# Recognition of CheW by a minibinder

The target is chemotaxis protein CheW from Acetobacteraceae: MSASRQAQALQLVSVEVVGQSWGIPIAAVREVLGPQSLTPVPLAPPAVAGFLNLRGRIVTVLDLRATLGLGRTEEPERATEIVIEQDGELYSLMIDGVGDALTFPASAMEQPPQIMDARWRGLTDGIIKLDGKLLLVLGLDRMLAAVATAA

The starting minibinder is: MKQLSLFALVIKNFFKKRGGKVVDITLDDGDTLTITLEDDDDTRTYTFKGDNILEDLEDFFEELAQ

Predicted starting complex, target first:
Amino acid sequence: MSASRQAQALQLVSVEVVGQSWGIPIAAVREVLGPQSLTPVPLAPPAVAGFLNLRGRIVTVLDLRATLGLGRTEEPERATEIVIEQDGELYSLMIDGVGDALTFPASAMEQPPQIMDARWRGLTDGIIKLDGKLLLVLGLDRMLAAVATAA
Amino acid sequence: MKQLSLFALVIKNFFKKRGGKVVDITLDDGDTLTITLEDDDDTRTYTFKGDNILEDLEDFFEELAQ
Repeated sequence: MSASRQAQALQLVSVEVVGQSWGIPIAAVREVLGPQSLTPVPLAPPAVAGFLNLRGRIVTVLDLRATLGLGRTEEPERATEIVIEQDGELYSLMIDGVGDALTFPASAMEQPPQIMDARWRGLTDGIIKLDGKLLLVLGLDRMLAAVATAA
Repeated sequence: MKQLSLFALVIKNFFKKRGGKVVDITLDDGDTLTITLEDDDDTRTYTFKGDNILEDLEDFFEELAQ
């Protein structure tokens, strides 16, 4: 196997949030969860939906709608969640739905345009153009930093 | 990032917003959560163990939020 081939391909899982597709690096994805009971935290910022216990591990649950400035998920305990691992820690992201596993050449990713919403641009590692629509590649480090700053 | 995990930051900020000062938080592989608060020269340590950590934590937050 070759490190250069891995560096030249983007392997993403698409997720939907309020009609917008976002790509998450598949290497970070651990599992998809159905409805979960959440432990809320009073006075937490909107992006922090609460905590859950995943097989004995406490996982912070983030509302991706709220993180993107789109209001809170309306029924958080019925939402689909995608569990990611970043820097050795697990987080769960509330999303509207899970799409497909997709592979692109690294050259397909472009810089987000300057006219894109500033919050979204700060959360986006890049964009990929698909048949008349955009796939926004979520920057997991960017997202976690933004939530940590708001907290 | 483990020492500054988002879990710990959320808990520290909850107490900070309520005038408390968290001087220590430890989580031992999801088995034992210990939170140490400081008020003047006094300290209190709260321990949450086992499968009920999140339920006990929720009750704790609700009591303090009143």

All structures and binding outcomes here are computed predictions, and none has been measured.

## Contacts along the two helices

When N13S and L64Y are applied, contact with the target is predicted to strengthen. In the binder's first helix, N13 lies against target A151 and hydrogen-bonds to its backbone; the shorter serine keeps the touch but loses the bond. Position 64, in the second helix, makes no lasting contact as either residue. The contacts do not explain the gain, but this variant becomes the incumbent, the design that later variants build on and are compared with.

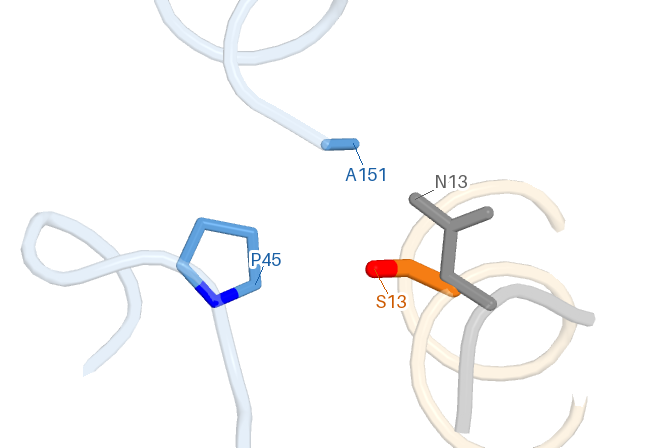
N13S near target P45 and A151, with the old side chain in gray, the new one in orange and target residues in blue. In every panel, a dashed line is a polar contact in that particular model; only those that persist from model to model count as bonds in the text.

L6I, L57F and F61G: a far worse binder by prediction, with no reliable bound pose. In the incumbent, L6 nestles among target T60, L62, Y91, V147 and A148. On the second helix, L57 meets target F51, and F61 covers target V41 and P42. Glycine removes that ring and tends to destabilize helices, while the other substitutions reshape nonpolar contacts, so any could be responsible.

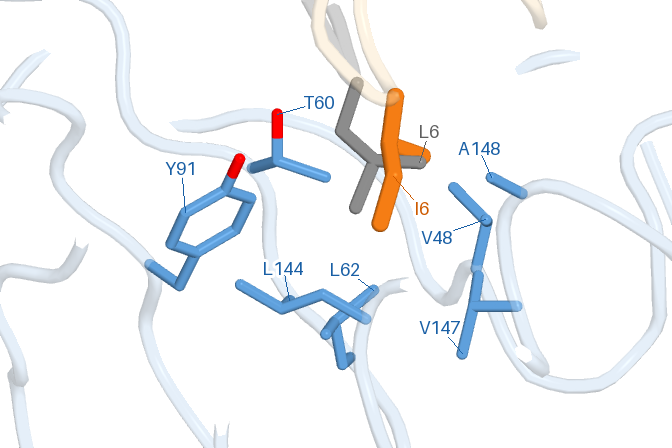
L6I among target V48, T60, L62, Y91, L144, V147 and A148.

The modelled grip of the L6D, F7W and F14M variant loosens sharply, and no dependable pose emerges. Aspartate brings a charge to the largely nonpolar pocket around binder L6, probably at a high cost in lost hydration. Tryptophan also enlarges F7, which rests on target F51 and I58, and methionine replaces the F14 ring beside target V41 and P42.

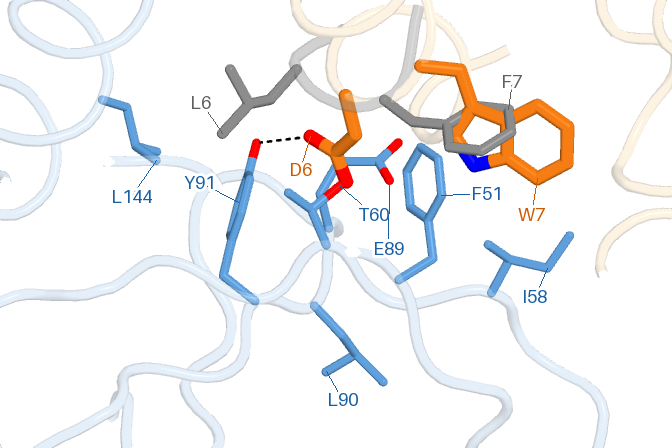
L6D and F7W with target F51, I58, T60, E89, Y91 and L144.

Predicted binding under L6Y and E58M is severely impaired, leaving the pose uncertain. Tyrosine may be too large for the leucine's pocket, although the replacement of binder E58, which lies along target T39 and P40, could contribute. Branching, charge and bulk at position 6 all accompany large losses, suggesting a site selective for shape as well as hydrophobicity.

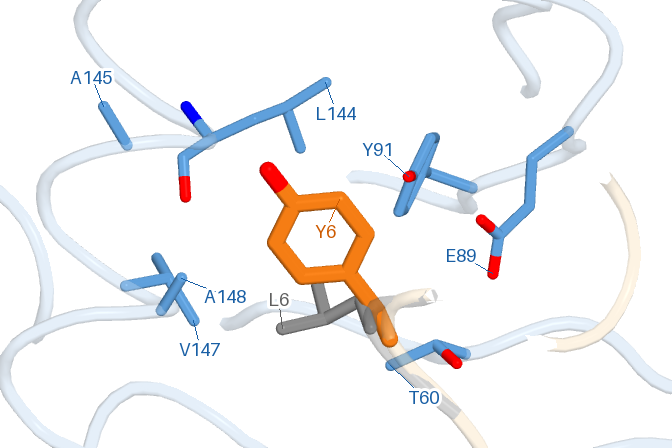
L6Y near target T60, E89, Y91, L144, V147 and A148.

Taken together, F7I, L54P and E58L appear in the model to disfavor binding. Binder L54 spans target T39, F51, L52, N53 and I58; proline gives up F51 and L52. I7 keeps target I58 but also loses F51, and L58 trades target P40 for P42. Binder L27 leaves target I58, and the first helix shifts its contacts. Thinner coverage of target F51 is a plausible cause, and the incumbent stays.

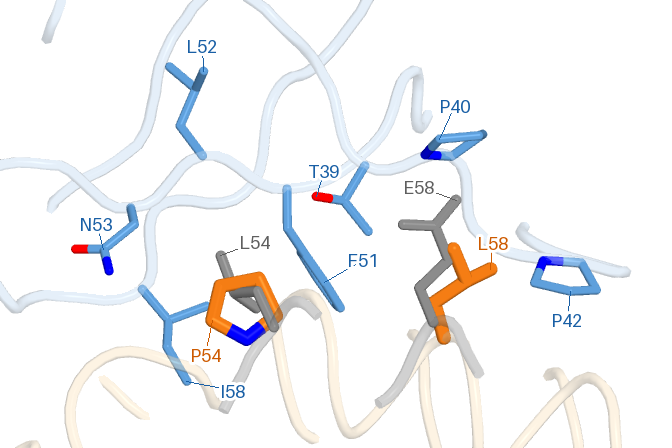
L54P and E58L with target T39, P40, P42, F51, L52, N53 and I58.

Binding after L9K, V10I and V23H: improved, according to the prediction. Isoleucine keeps valine's partners, target V41, V48 and F51, and its extra carbon may fill that nonpolar patch better. Lysine, with its long hydrocarbon stem, still reaches target A148 as leucine does. Position 23, in the first strand, stays off the interface, and binder L6 loses target T60. No substitution can be credited alone, and all three enter the incumbent.

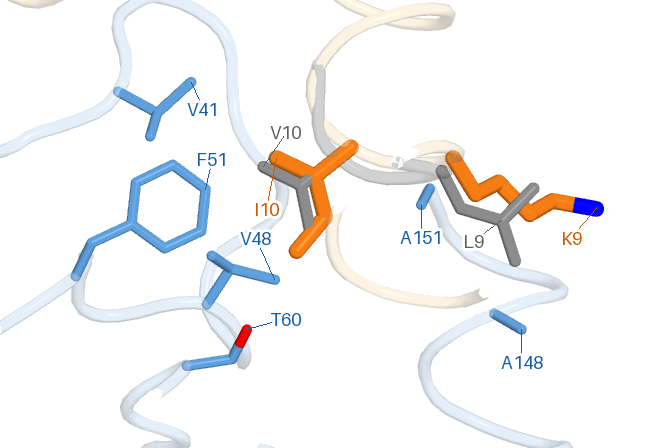
V10I and L9K with target V41, V48, F51, T60, A148 and A151.

## The second helix and the amino-terminal loop

When S13Y and L54K are applied, predicted contact weakens greatly, and the binder finds no trustworthy placement. S13 only grazes target A151, whereas L54 is seated against target F51, I58 and their neighbors. Burying a charge there seems the likelier problem, though the bulky tyrosine may also interfere.

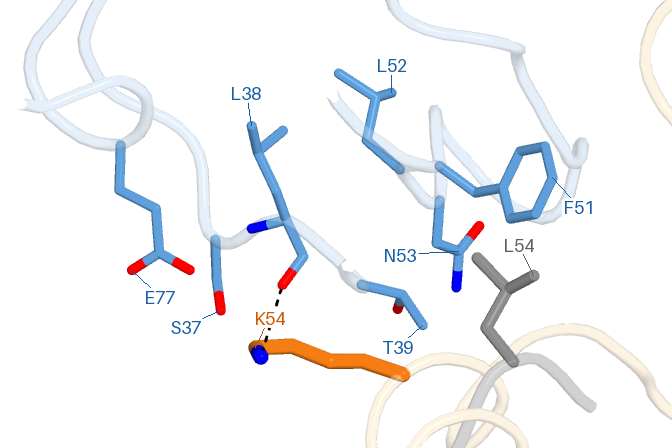
L54K near target S37, L38, T39, F51, L52, N53 and E77.

S5D and F61S: a much poorer binder in the computation, without a credible pose. The backbone of S5, in the binder's amino-terminal loop, hydrogen-bonds to target E89, a carboxylate that aspartate might repel. At position 61, a small polar serine cannot reproduce the ring's coverage of target V41 and P42.

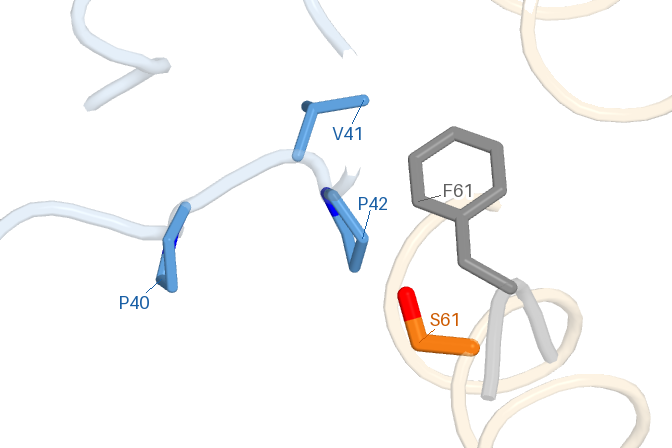
F61S beside target P40, V41 and P42.

The grip of the I53L and F61R variant is predicted to loosen drastically, again with no well-defined complex. I53L is a conservative exchange at a second-helix position that merely brushes target I58. Arginine at 61 offers length but sets a charge over nonpolar target V41 and P42. With the glycine and serine variants, this points to a need for hydrophobic surface, although no variant changes F61 alone.

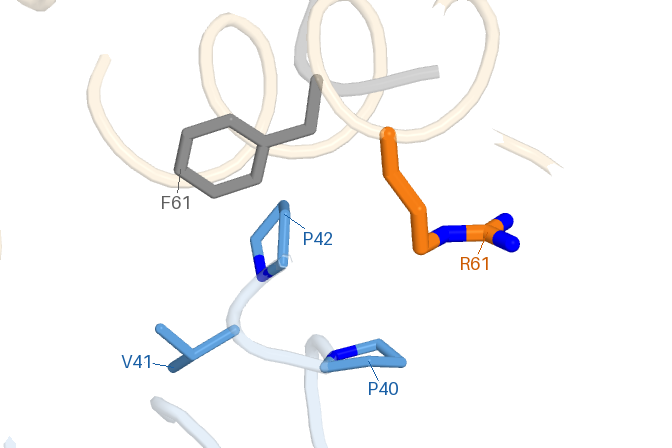
F61R beside target P40, V41 and P42.

Computed binding under S5R, K17F and L54D is heavily impaired, and the pose is unresolved. Phenylalanine cannot make the side-chain hydrogen bond that K17, in the first helix, can offer the backbone of target L43. Arginine alters the loop beside target E89, and aspartate puts a charge in the seat of binder L54. Since lysine there also accompanies a large loss, charge of either sign looks unsuitable.

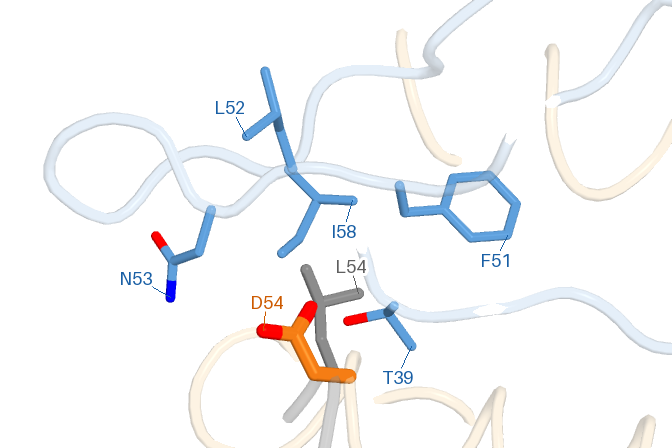
L54D with target T39, F51, L52, N53 and I58.

## The rim around target P42 and L43

As a group, L4R, F14L and I53A appear to disfavor predicted binding strongly. Leucine at 14 touches target V41, L43 and A44 but abandons P42, where the phenylalanine ring rests. R4 loses target E89, and A53 no longer reaches target I58. Binder S5 loses its hydrogen bond, and binder I10 and F61 both release target V41. A new backbone bond from binder G30 to target I58 does not make up for what looks like widespread slippage.

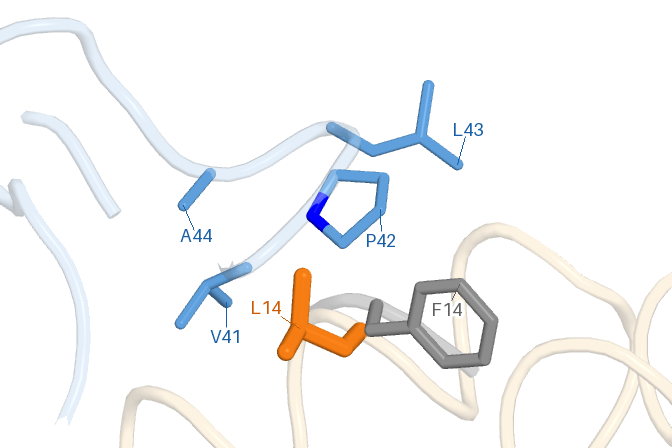
F14L with target V41, P42, L43 and A44.

Binding after M1Y and A65L: expected to improve. Position 1 has no persistent partner before or after. At the end of the second helix, however, leucine reaches target P42, which alanine does not, and binder F14 gains target L43. Extending the nonpolar cover over this loop is the likely benefit, and both substitutions are carried forward.

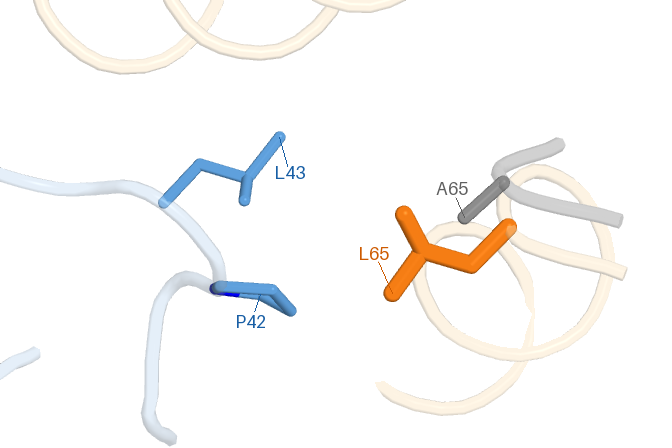
A65L beside target P42 and L43.

When L27T and L65I are applied, modelled contact with the target falls off steeply. Isoleucine at 65 still touches target P42, but the smaller, polar threonine loses the contact that L27, in the first strand, makes with target I58. That loss is the more evident explanation, though isoleucine's branching could also strain the helix.

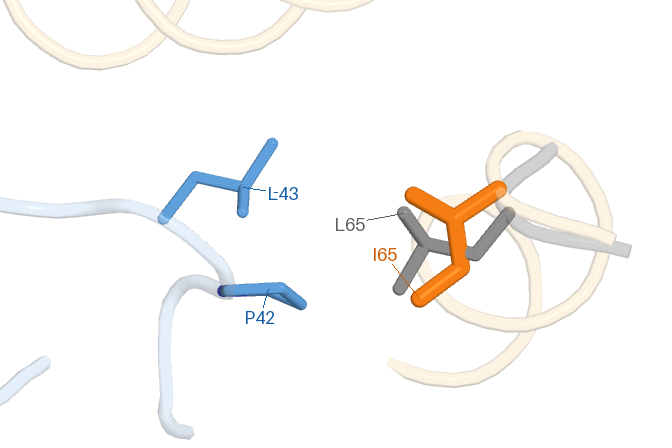
L65I beside target P42 and L43.

## The periphery and the binder's strands

L4E, I11T and E55S: a better binder, as predicted. Position 4 loses its faint touch on target E89, while the backbone of binder L6 gains a hydrogen bond to that residue. In the first helix, T11 only skims target F51, which isoleucine contacts more fully, and K9 leaves target A148. Position 55 remains out of contact. The new bond may help, but the contacts do not clearly account for the gain. This variant becomes the incumbent.

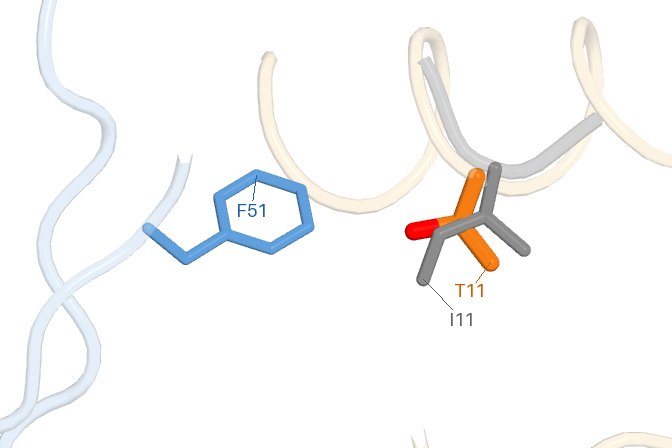
I11T beside target F51.

The computed grip of the D24E and K49Y variant neither tightens nor loosens appreciably. These positions, in the first and third strands, have no sustained contact with CheW in either form, which fits the outcome. Neither substitution is retained.

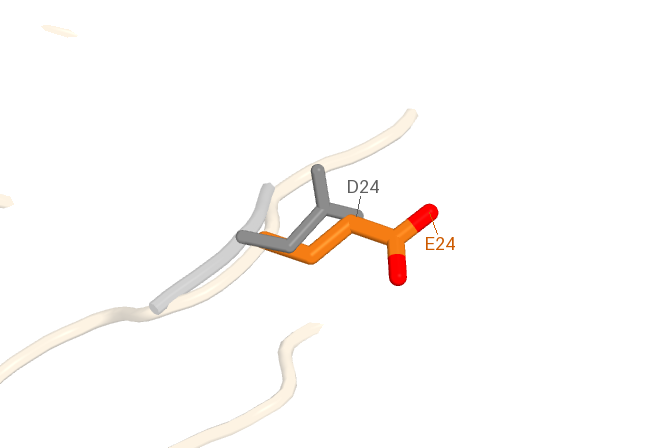
D24E, with no target residue close enough to be drawn.

Predicted binding under K16E and E58S is essentially preserved. The charge reversal at 16, in the first helix, occurs out of contact with the target. Serine at 58 loses target P40 and keeps only a light touch on T39, so the glutamate's contacts seem dispensable. The incumbent is unchanged.

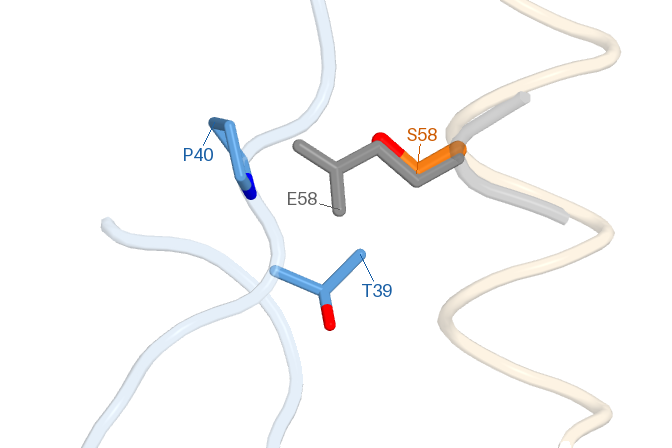
E58S beside target T39 and P40.

Taken as a set, G30D, T36V and D42V appear in the prediction to disfavor binding. Binder G30, in a loop, forms a backbone-to-backbone hydrogen bond with target G56 that disappears with aspartate, perhaps because it needs glycine's conformational freedom. Strand positions 36 and 42 stay clear of the target. Binder L65 gains target L43, but the variant is not adopted.

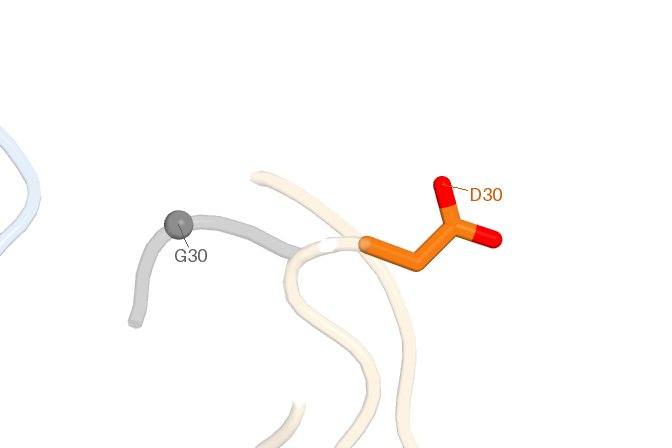
G30D, with the old binder laid onto the new pose and no target residue close enough to be drawn.

## The assembled interface

The best design overall carries M1Y, L4E, L9K, V10I, I11T, N13S, V23H, E55S, L64Y and A65L. It is predicted to bind far better than the start, with a confidently modelled interface.

Its sequence is: YKQESLFAKITKSFFKKRGGKVHDITLDDGDTLTITLEDDDDTRTYTFKGDNILSDLEDFFEEYLQ

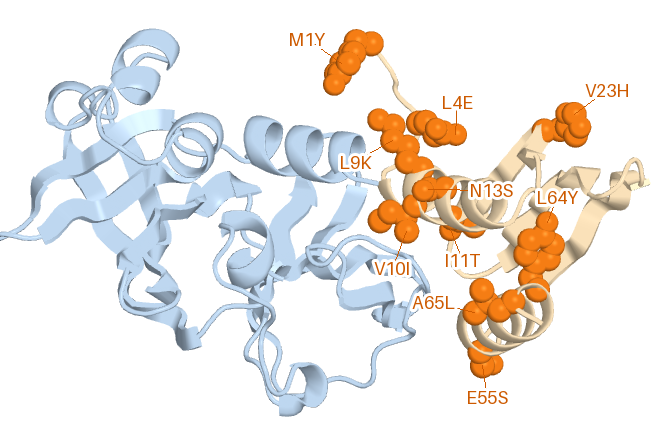
The whole final complex, with the target in pale blue, the binder in pale orange and side chains that differ from the start as orange spheres.

The predictions favor a broad hydrophobic face on the binder, with the caution that every variant combines substitutions. They favor leucine at 6 for the pocket around target L62, Y91, V147 and A148, and F7, I10, L27 and L54 over the surface bearing target F51 and I58. The target's P42 loop suits rings at binder positions 14 and 61, supplemented by leucine at 65.

Polar contacts border this face. Binder K17 hydrogen-bonds to the backbone of target L43, the backbones of binder L6 and G30 bond to target E89 and G56 respectively, and binder D29 forms a salt bridge with target R57. Binder positions 16, 24, 49 and 58 appear tolerant of the substitutions tried.

The predictions argue against charge at binder positions 6, 54 and 61, against reshaping L6 or putting proline at 54, against shrinking F14, L27 or F61, and against replacing the glycine at 30.